# Nanobody edits against a Myxococcota FAD:protein FMN transferase

A tryptophan on a β-strand, with an arginine and another tryptophan nearby, marked the binding site on this target, an FAD:protein FMN transferase from Myxococcota. All structures and binding outcomes here were computed, not measured.

Target sequence (possibly a single domain): MAAAAPLPPRIRRTLELVYGVPGVTAARVWQWHNCVAVGVRPSSACAPAELLGRVEAAVSGLREADETWDFGLLDA

Starting nanobody: QLQLVESGGGLVQAGGSMRLSCAASGSISTDVMGWHRQAPGKQRELVAAIMDSITYYDDSVKGRFTISRDNTKNTVYLQMNSLKVEDTAVYYCARWNEATNEVDYWGQGTQVTVSS

This is the structural model for those sequences.
């Protein structure tokens, strides 16, 4: 049986920051080389576009100069 | 073990269109799936990826390629429009293991050749 490798520390830190944003009820993060995708599910009380903006701001300190970060909503 | 089988490749003239399919042997509805390509003498490169409804495209294909997924058929697609000779490569379907953030399954690949 194959042992699962732990989440990369950067992905774990990204998830921690995303879950710290009020209104995030679920989150997924994916990374490949210089691309990062962040998906969130908003609580029913949050305007999705405003939530995505707050999520982007919350993780902005992790972004490196040559990366592409994409933010979006998780499927219901 | 998940199996991924690509199809739809072949020869196409520049400016043309082609759709690649990746049939999975099991559910992929919650997976991060993607297409990579490898041209002769070059490294395998990520072309497009999909996580839920969030999509990523390499800059070289933005506006020309579209990744999509049909979960009822366990199939991922890559619609390629406005094809260029530079798009010539073997195209591979891939699944990421979200727990490790690494590709854990690759397809065998399908050849796409764009002639001028």
């Amino acid at each position: 049986m194959a042992a699962a490798a732990p989440l990369p520390p950067r992905i774990r830190r990204t998830l921690e920051l995303v879950y710290g944003v009020p209104g995030v009820t679920a989150a997924r993060v994916w990374q490949w080389h210089n691309c990062v995708a962040v998906g969130v599910r908003p609580s029913s009380a949050c305007a999705p576009a405003e939530l995505l903006g707050r999520v982007e701001a919350a993780v902005s300190g992790l972004r490196e100069a040559d990366e592409t970060w994409d933010f979006g909503l998780l499927d219901a | 073990q998940l199996q991924l089988v690509e199809s739809g490749g072949g020869l196409v003239q520049a400016g043309g269109s082609m759709r690649l399919s990746c049939a999975a042997s099991g559910s992929i509805s919650t997976d991060v799936m993607g297409w990579h390509r490898q041209a002769p003498g070059k490294q395998r490169e990520l072309v497009a990826a999909i996580m839920d409804s969030i999509t990523y495209y390499d800059d070289s294909v933005k506006g020309r390629f579209t990744i999509s997924r049909d979960n009822t058929k366990n199939t991922v697609y890559l619609q390629m429009n406005s094809l260029k000779v530079e798009d010539t490569a073997v195209y591979y379907c891939a699944r990421w293991n979200e727990a490790t953030n690494e590709v854990d399954y690759w397809g065998q690949g399908t050849q796409v050749t764009v002639s001028s």

Numbering is sequential along each chain and follows no antibody scheme. Each candidate was made from the running best and compared with it, and edits were carried forward only where stated.

1. For the T100E variant, predicted binding deteriorated. Thr100 in CDR3 had rested against target Ala4 and Ala5. The glutamate variant could not be placed reliably, so its contacts offered no explanation.

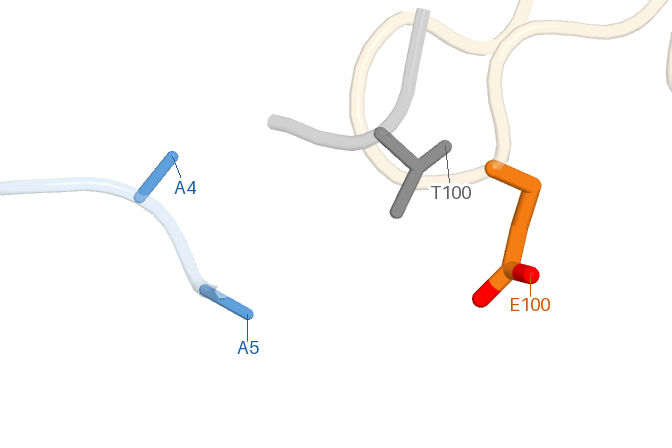
T100E near target Ala4 and Ala5, with the old side chain gray, the new one orange and target residues blue. These views use one predicted model apiece and draw its polar contacts as dashes; the text goes by what most predictions agree on, which may be fewer bonds.

2. Y56M, A99V and T100L together were predicted to leave an about equally good binder. In CDR2, Met56 kept the tyrosine's contacts with target Trp30 and Cys35 and added Val36 and Ala37. CDR3 positions 99 and 100 lost touch with the target's N-terminal loop, and some contacts with target Gln31 and Trp32 disappeared. Gains and losses may have cancelled.

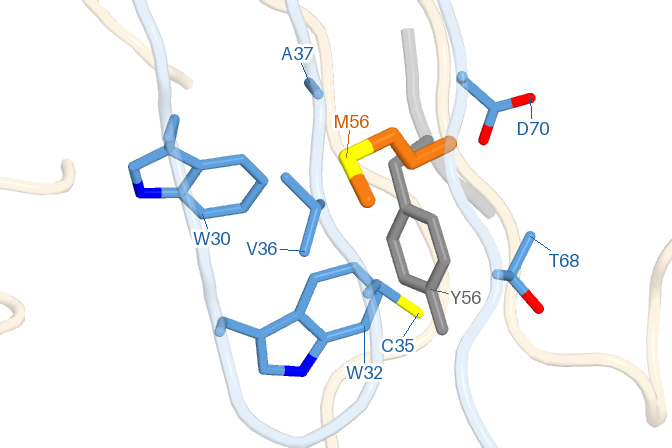
Y56M among target Trp30, Trp32, Cys35, Val36 and Ala37.

3. With M51L, E98D and V103F in place, modelled binding was stronger than for the running best. Leu51 in CDR2 stayed against target Arg28 but left Ala37. In CDR3, Asp98 kept the salt bridge to target Arg28, and Phe103 offered target Trp32 an aromatic ring. Binder Ile54 gained packing against target Ala37, Val38 and Phe71, perhaps outweighing losses such as binder Asp52's salt bridge to Arg28. No edit could be credited alone, and all were carried forward.

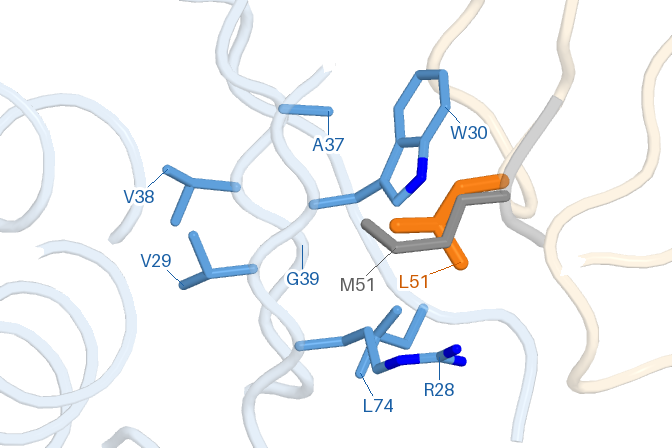
M51L near target Arg28, Trp30, Ala37 and Leu74.

4. The model suggested that D31S with T100E left affinity higher than before. Asp31 in CDR1 had lacked a stable partner, whereas Ser31 grazed target Arg28. Position 100 now made no lasting contact as either residue, which may be why glutamate was tolerated this time. The contacts did little to explain the gain. Both edits were kept.

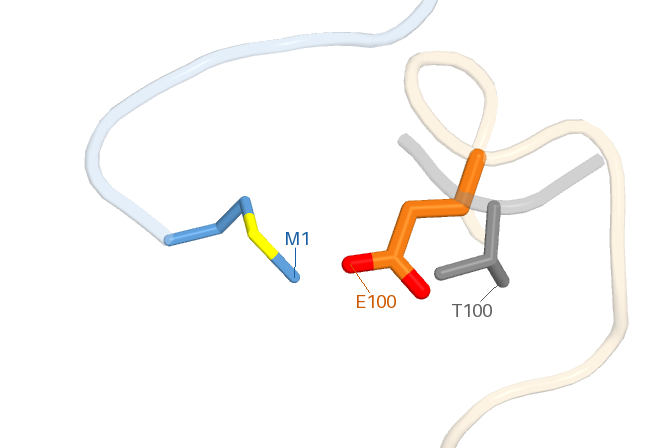
T100E with target Met1.

5. The predicted consequence of Y56V was preserved binding. Valine still met target Trp30 and Cys35 but no longer reached Trp32, while binder Leu51 gained contact with target Trp30. A smaller hydrophobic side chain apparently sufficed here, though Tyr56 was retained.

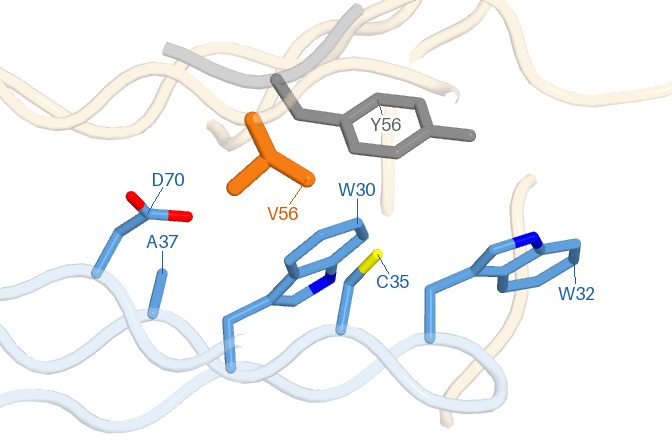
Y56V beside target Trp30, Trp32 and Cys35.

6. Computed affinity for I54Y with Y56F was severely compromised. Ile54 had lain across target Ala37, Val38, Phe71 and Gly72, and Tyr56 against the target's tryptophans and Cys35. No dependable pose emerged. A bulky ring at position 54 may have fitted poorly against the sheet, but neither edit was tested alone.

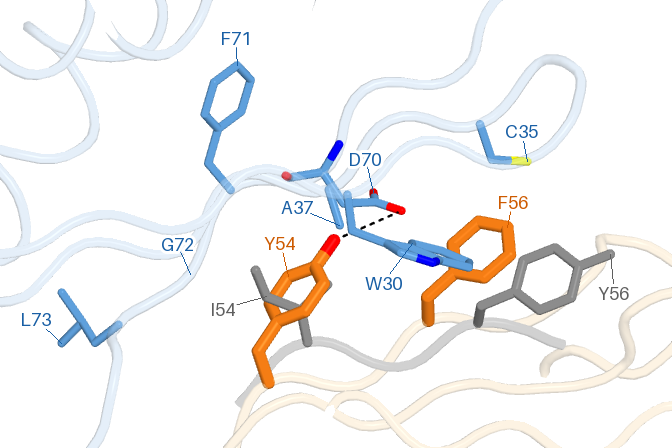
I54Y and Y56F with target Trp30, Cys35, Ala37, Phe71 and Gly72.

7. For the variant with T30E and D52E, predicted binding declined. Glu30 in CDR1 kept the backbone hydrogen bond to target Arg28 and added a salt bridge to target Arg41. Glu52 in CDR2 lost the hydrogen bond to target Asp75's backbone while staying near its negative charge. That uncompensated repulsion may have cost more than the new bridge supplied.

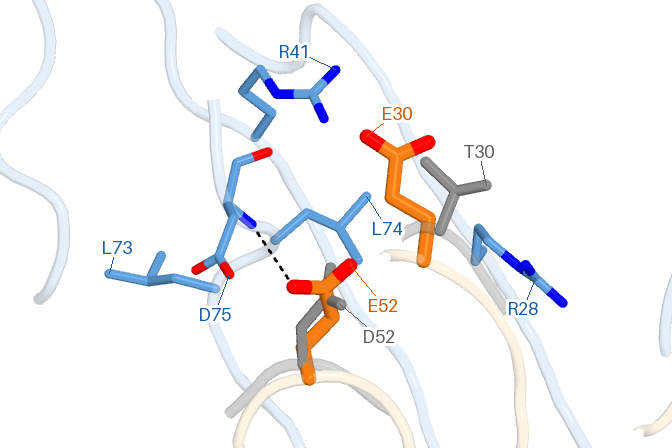
T30E and D52E near target Arg28, Arg41, Leu74 and Asp75.

8. V32A and D98N were expected to leave a far weaker binder. Val32 in CDR1 had leaned on target Trp30, and Asp98 had paired with target Arg28. The variant's placement was uncertain. Reduced hydrophobic bulk, the missing charge or both could have been responsible.

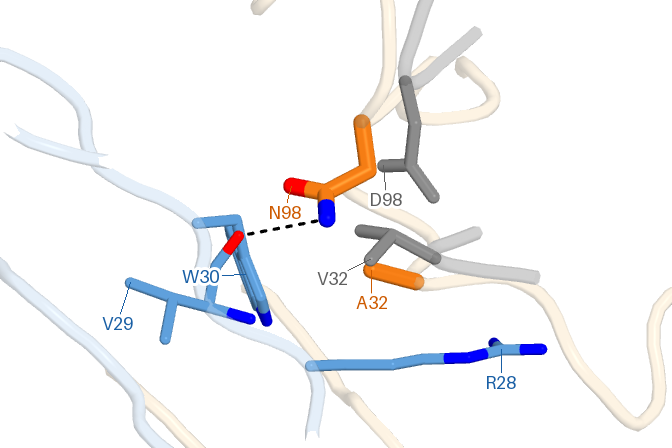
V32A and D98N beside target Arg28 and Trp30.

9. With S53D, Y56E and D98T in place, modelled binding was much weaker than for the running best. Position 53 in CDR2 lost its hydrogen bond to target Leu73's backbone. Glu56 kept its packing but brought a like charge near target Asp70, and Thr98 touched target Leu7 instead of pairing with Arg28. Binder Trp96 and Phe103 also left target Trp32. Any of these changes could have contributed.

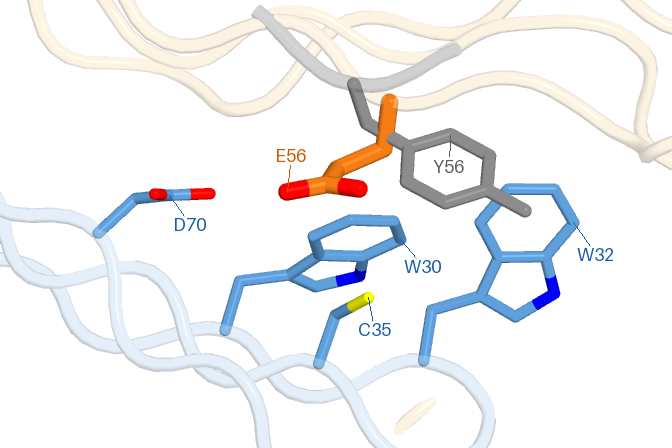
Y56E among target Trp30, Trp32, Cys35 and Asp70.

10. The model suggested that T30S left affinity far higher than before. The backbone hydrogen bond to target Arg28 persisted, binder Ser29 gained a hydrogen bond to target Asp75, and binder Asn101 met target Pro8. Removing threonine's methyl group may have let CDR1 settle more closely. The edit was carried forward.

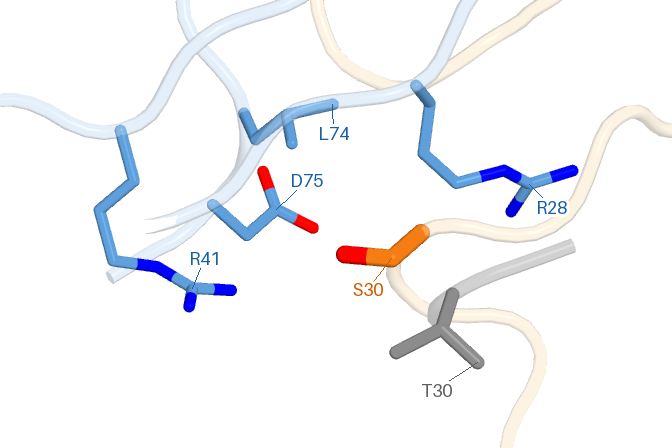
T30S near target Arg28, Arg41, Leu74 and Asp75.

11. The computed consequence of W96F was weakened binding. Trp96 in CDR3 had spanned target Trp30 and Trp32, whereas phenylalanine reached only Trp30. A backbone hydrogen bond between binder Ala99 and target Ala5 also vanished. The larger indole ring seemed better suited to bridging the tryptophans.

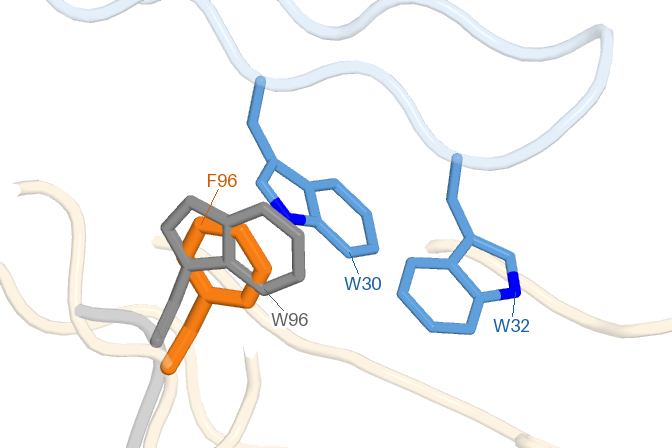
W96F against target Trp30 and Trp32.

12. Predicted affinity for D52P was badly compromised. Asp52 had sat against target Leu74 and Asp75, hydrogen-bonding to the latter's backbone. Proline removed a like-charge pairing, yet gave no trustworthy pose. Its rigid, nonpolar ring may have distorted CDR2 or prevented that hydrogen bond.

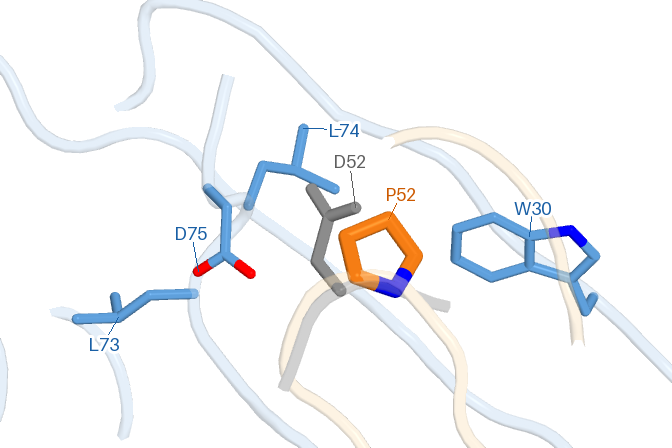
D52P near target Leu73, Leu74 and Asp75.

13. For the variant with S30I, S53G and I54V, computed binding deteriorated sharply. Ser30 and Ser53 had made hydrogen bonds with target Arg28 and Leu73 respectively, and Ile54 had covered the target's sheet. Without a reliable complex, crowding at position 30, flexibility at 53 and thinner packing at 54 were only possible causes.

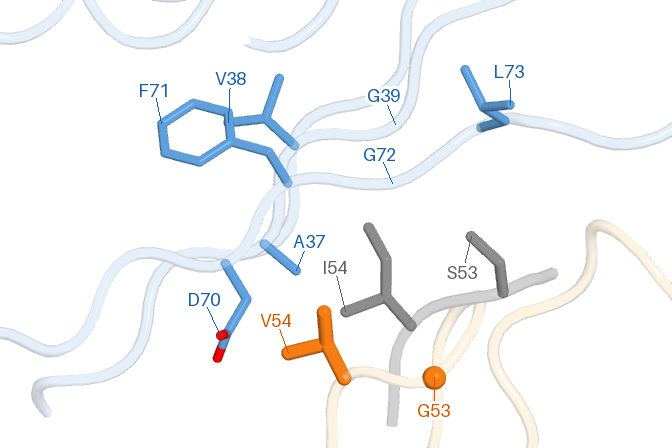
S53G and I54V with target Ala37, Val38, Phe71, Gly72 and Leu73.

14. S31E was predicted to leave a comparably good binder. Glutamate, like serine, only brushed target Arg28 and formed no salt bridge, suggesting that this peripheral position was insensitive to charge. Ser31 stayed.

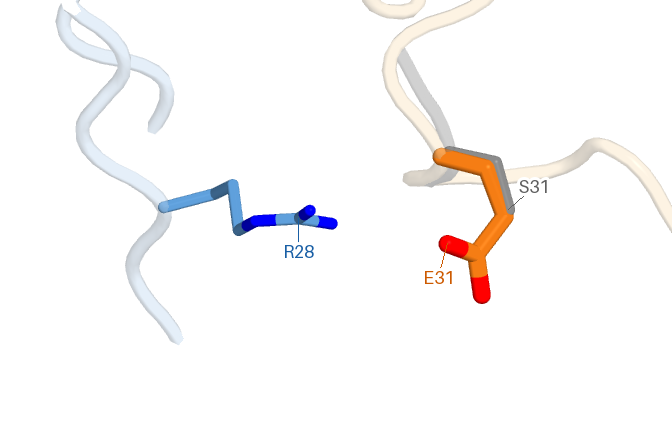
S31E beside target Arg28.

15. With S30G, Y56F and E100T in place, expected binding was weaker than for the running best. Gly30 preserved the backbone hydrogen bond to target Arg28, and position 100 remained without a stable partner. Binder Phe56 and framework Leu46 lost target Trp30, while binder Leu51 left target Leu74. Looser hydrophobic packing plausibly caused the decline, though no single edit could be blamed.

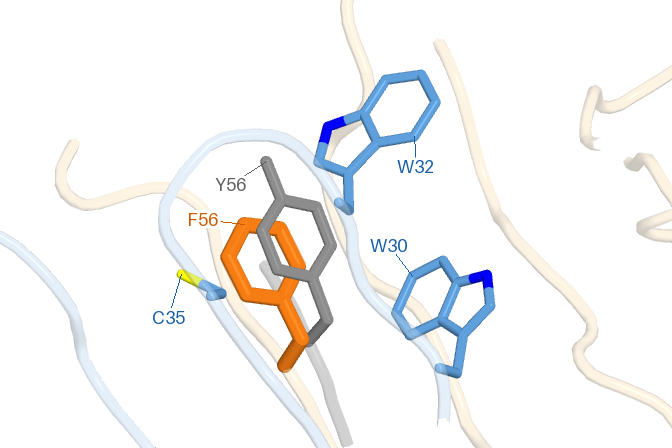
Y56F with target Trp30, Trp32 and Cys35.

16. The model suggested that L51M, S53R and D98E left affinity lower than before. Position 51 shifted from target Leu74 to Arg28 and Ala37, and Glu98 kept its salt bridge. Arg53 traded the hydrogen bond to target Leu73's backbone for a bridge to Asp75, which lost its bond with binder Ser29. Binder Asp52 regained its bridge to target Arg28, but Ile54 left target Phe71. The added charge pairs apparently did not repay these losses.

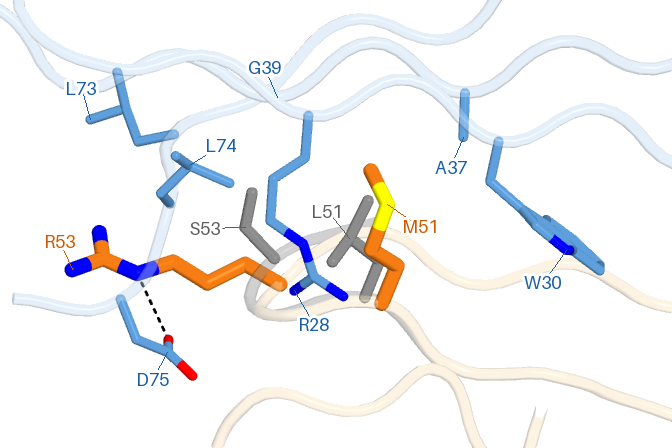
L51M and S53R near target Arg28, Ala37, Leu73, Leu74 and Asp75.

17. The predicted consequence of S30F with D52I was greatly weakened binding. Ser30 and Asp52 had made hydrogen bonds with target Arg28 and Asp75 respectively, and the variant could not be positioned with confidence. Bulky hydrophobic side chains probably suited this charged edge of the site poorly.

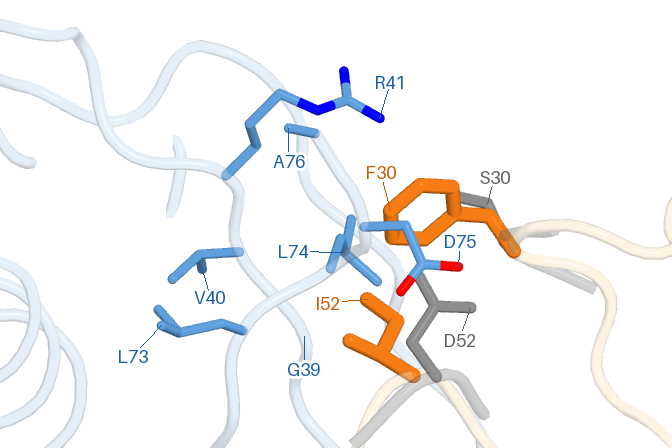
S30F and D52I, laid onto the earlier design's pose, near target Arg41, Leu73, Leu74 and Asp75.

The overall best was candidate 10, carrying T30S, D31S, M51L, E98D, T100E and V103F. It was predicted to bind far better than the starting nanobody, with a confidently modelled interface.

Final sequence: QLQLVESGGGLVQAGGSMRLSCAASGSISSSVMGWHRQAPGKQRELVAAILDSITYYDDSVKGRFTISRDNTKNTVYLQMNSLKVEDTAVYYCARWNDAENEFDYWGQGTQVTVSS

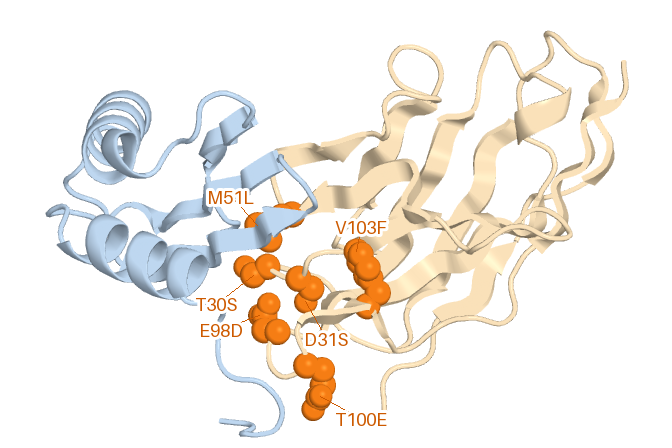
The final complex, with the target pale blue, the binder pale orange and side chains that differ from the start as orange spheres.

The predictions favored hydrophobic cover for target Trp30 and Trp32, supplied by binder Val32, Leu46, Ala49, Tyr56, Trp96 and Phe103. Position 96 preferred tryptophan to phenylalanine, whereas position 56 tolerated valine and, alongside other edits, methionine. Aliphatic Ile54 and Leu51 extended the binder's packing onto the target's sheet and Leu74.

Around this core, the predictions favored short polar side chains: an acid at binder position 98 for target Arg28, serine at 30, and Asp52 and Ser53 for the target's backbone. Binder Ser29, Arg69 and Asn71 engaged target Asp75. The predictions argued against proline at 52 and, on the less certain evidence of combined edits, against larger residues at 30, 52 and 53, resizing Ile54, shrinking Val32, an acid at 56 and a neutral residue at 98.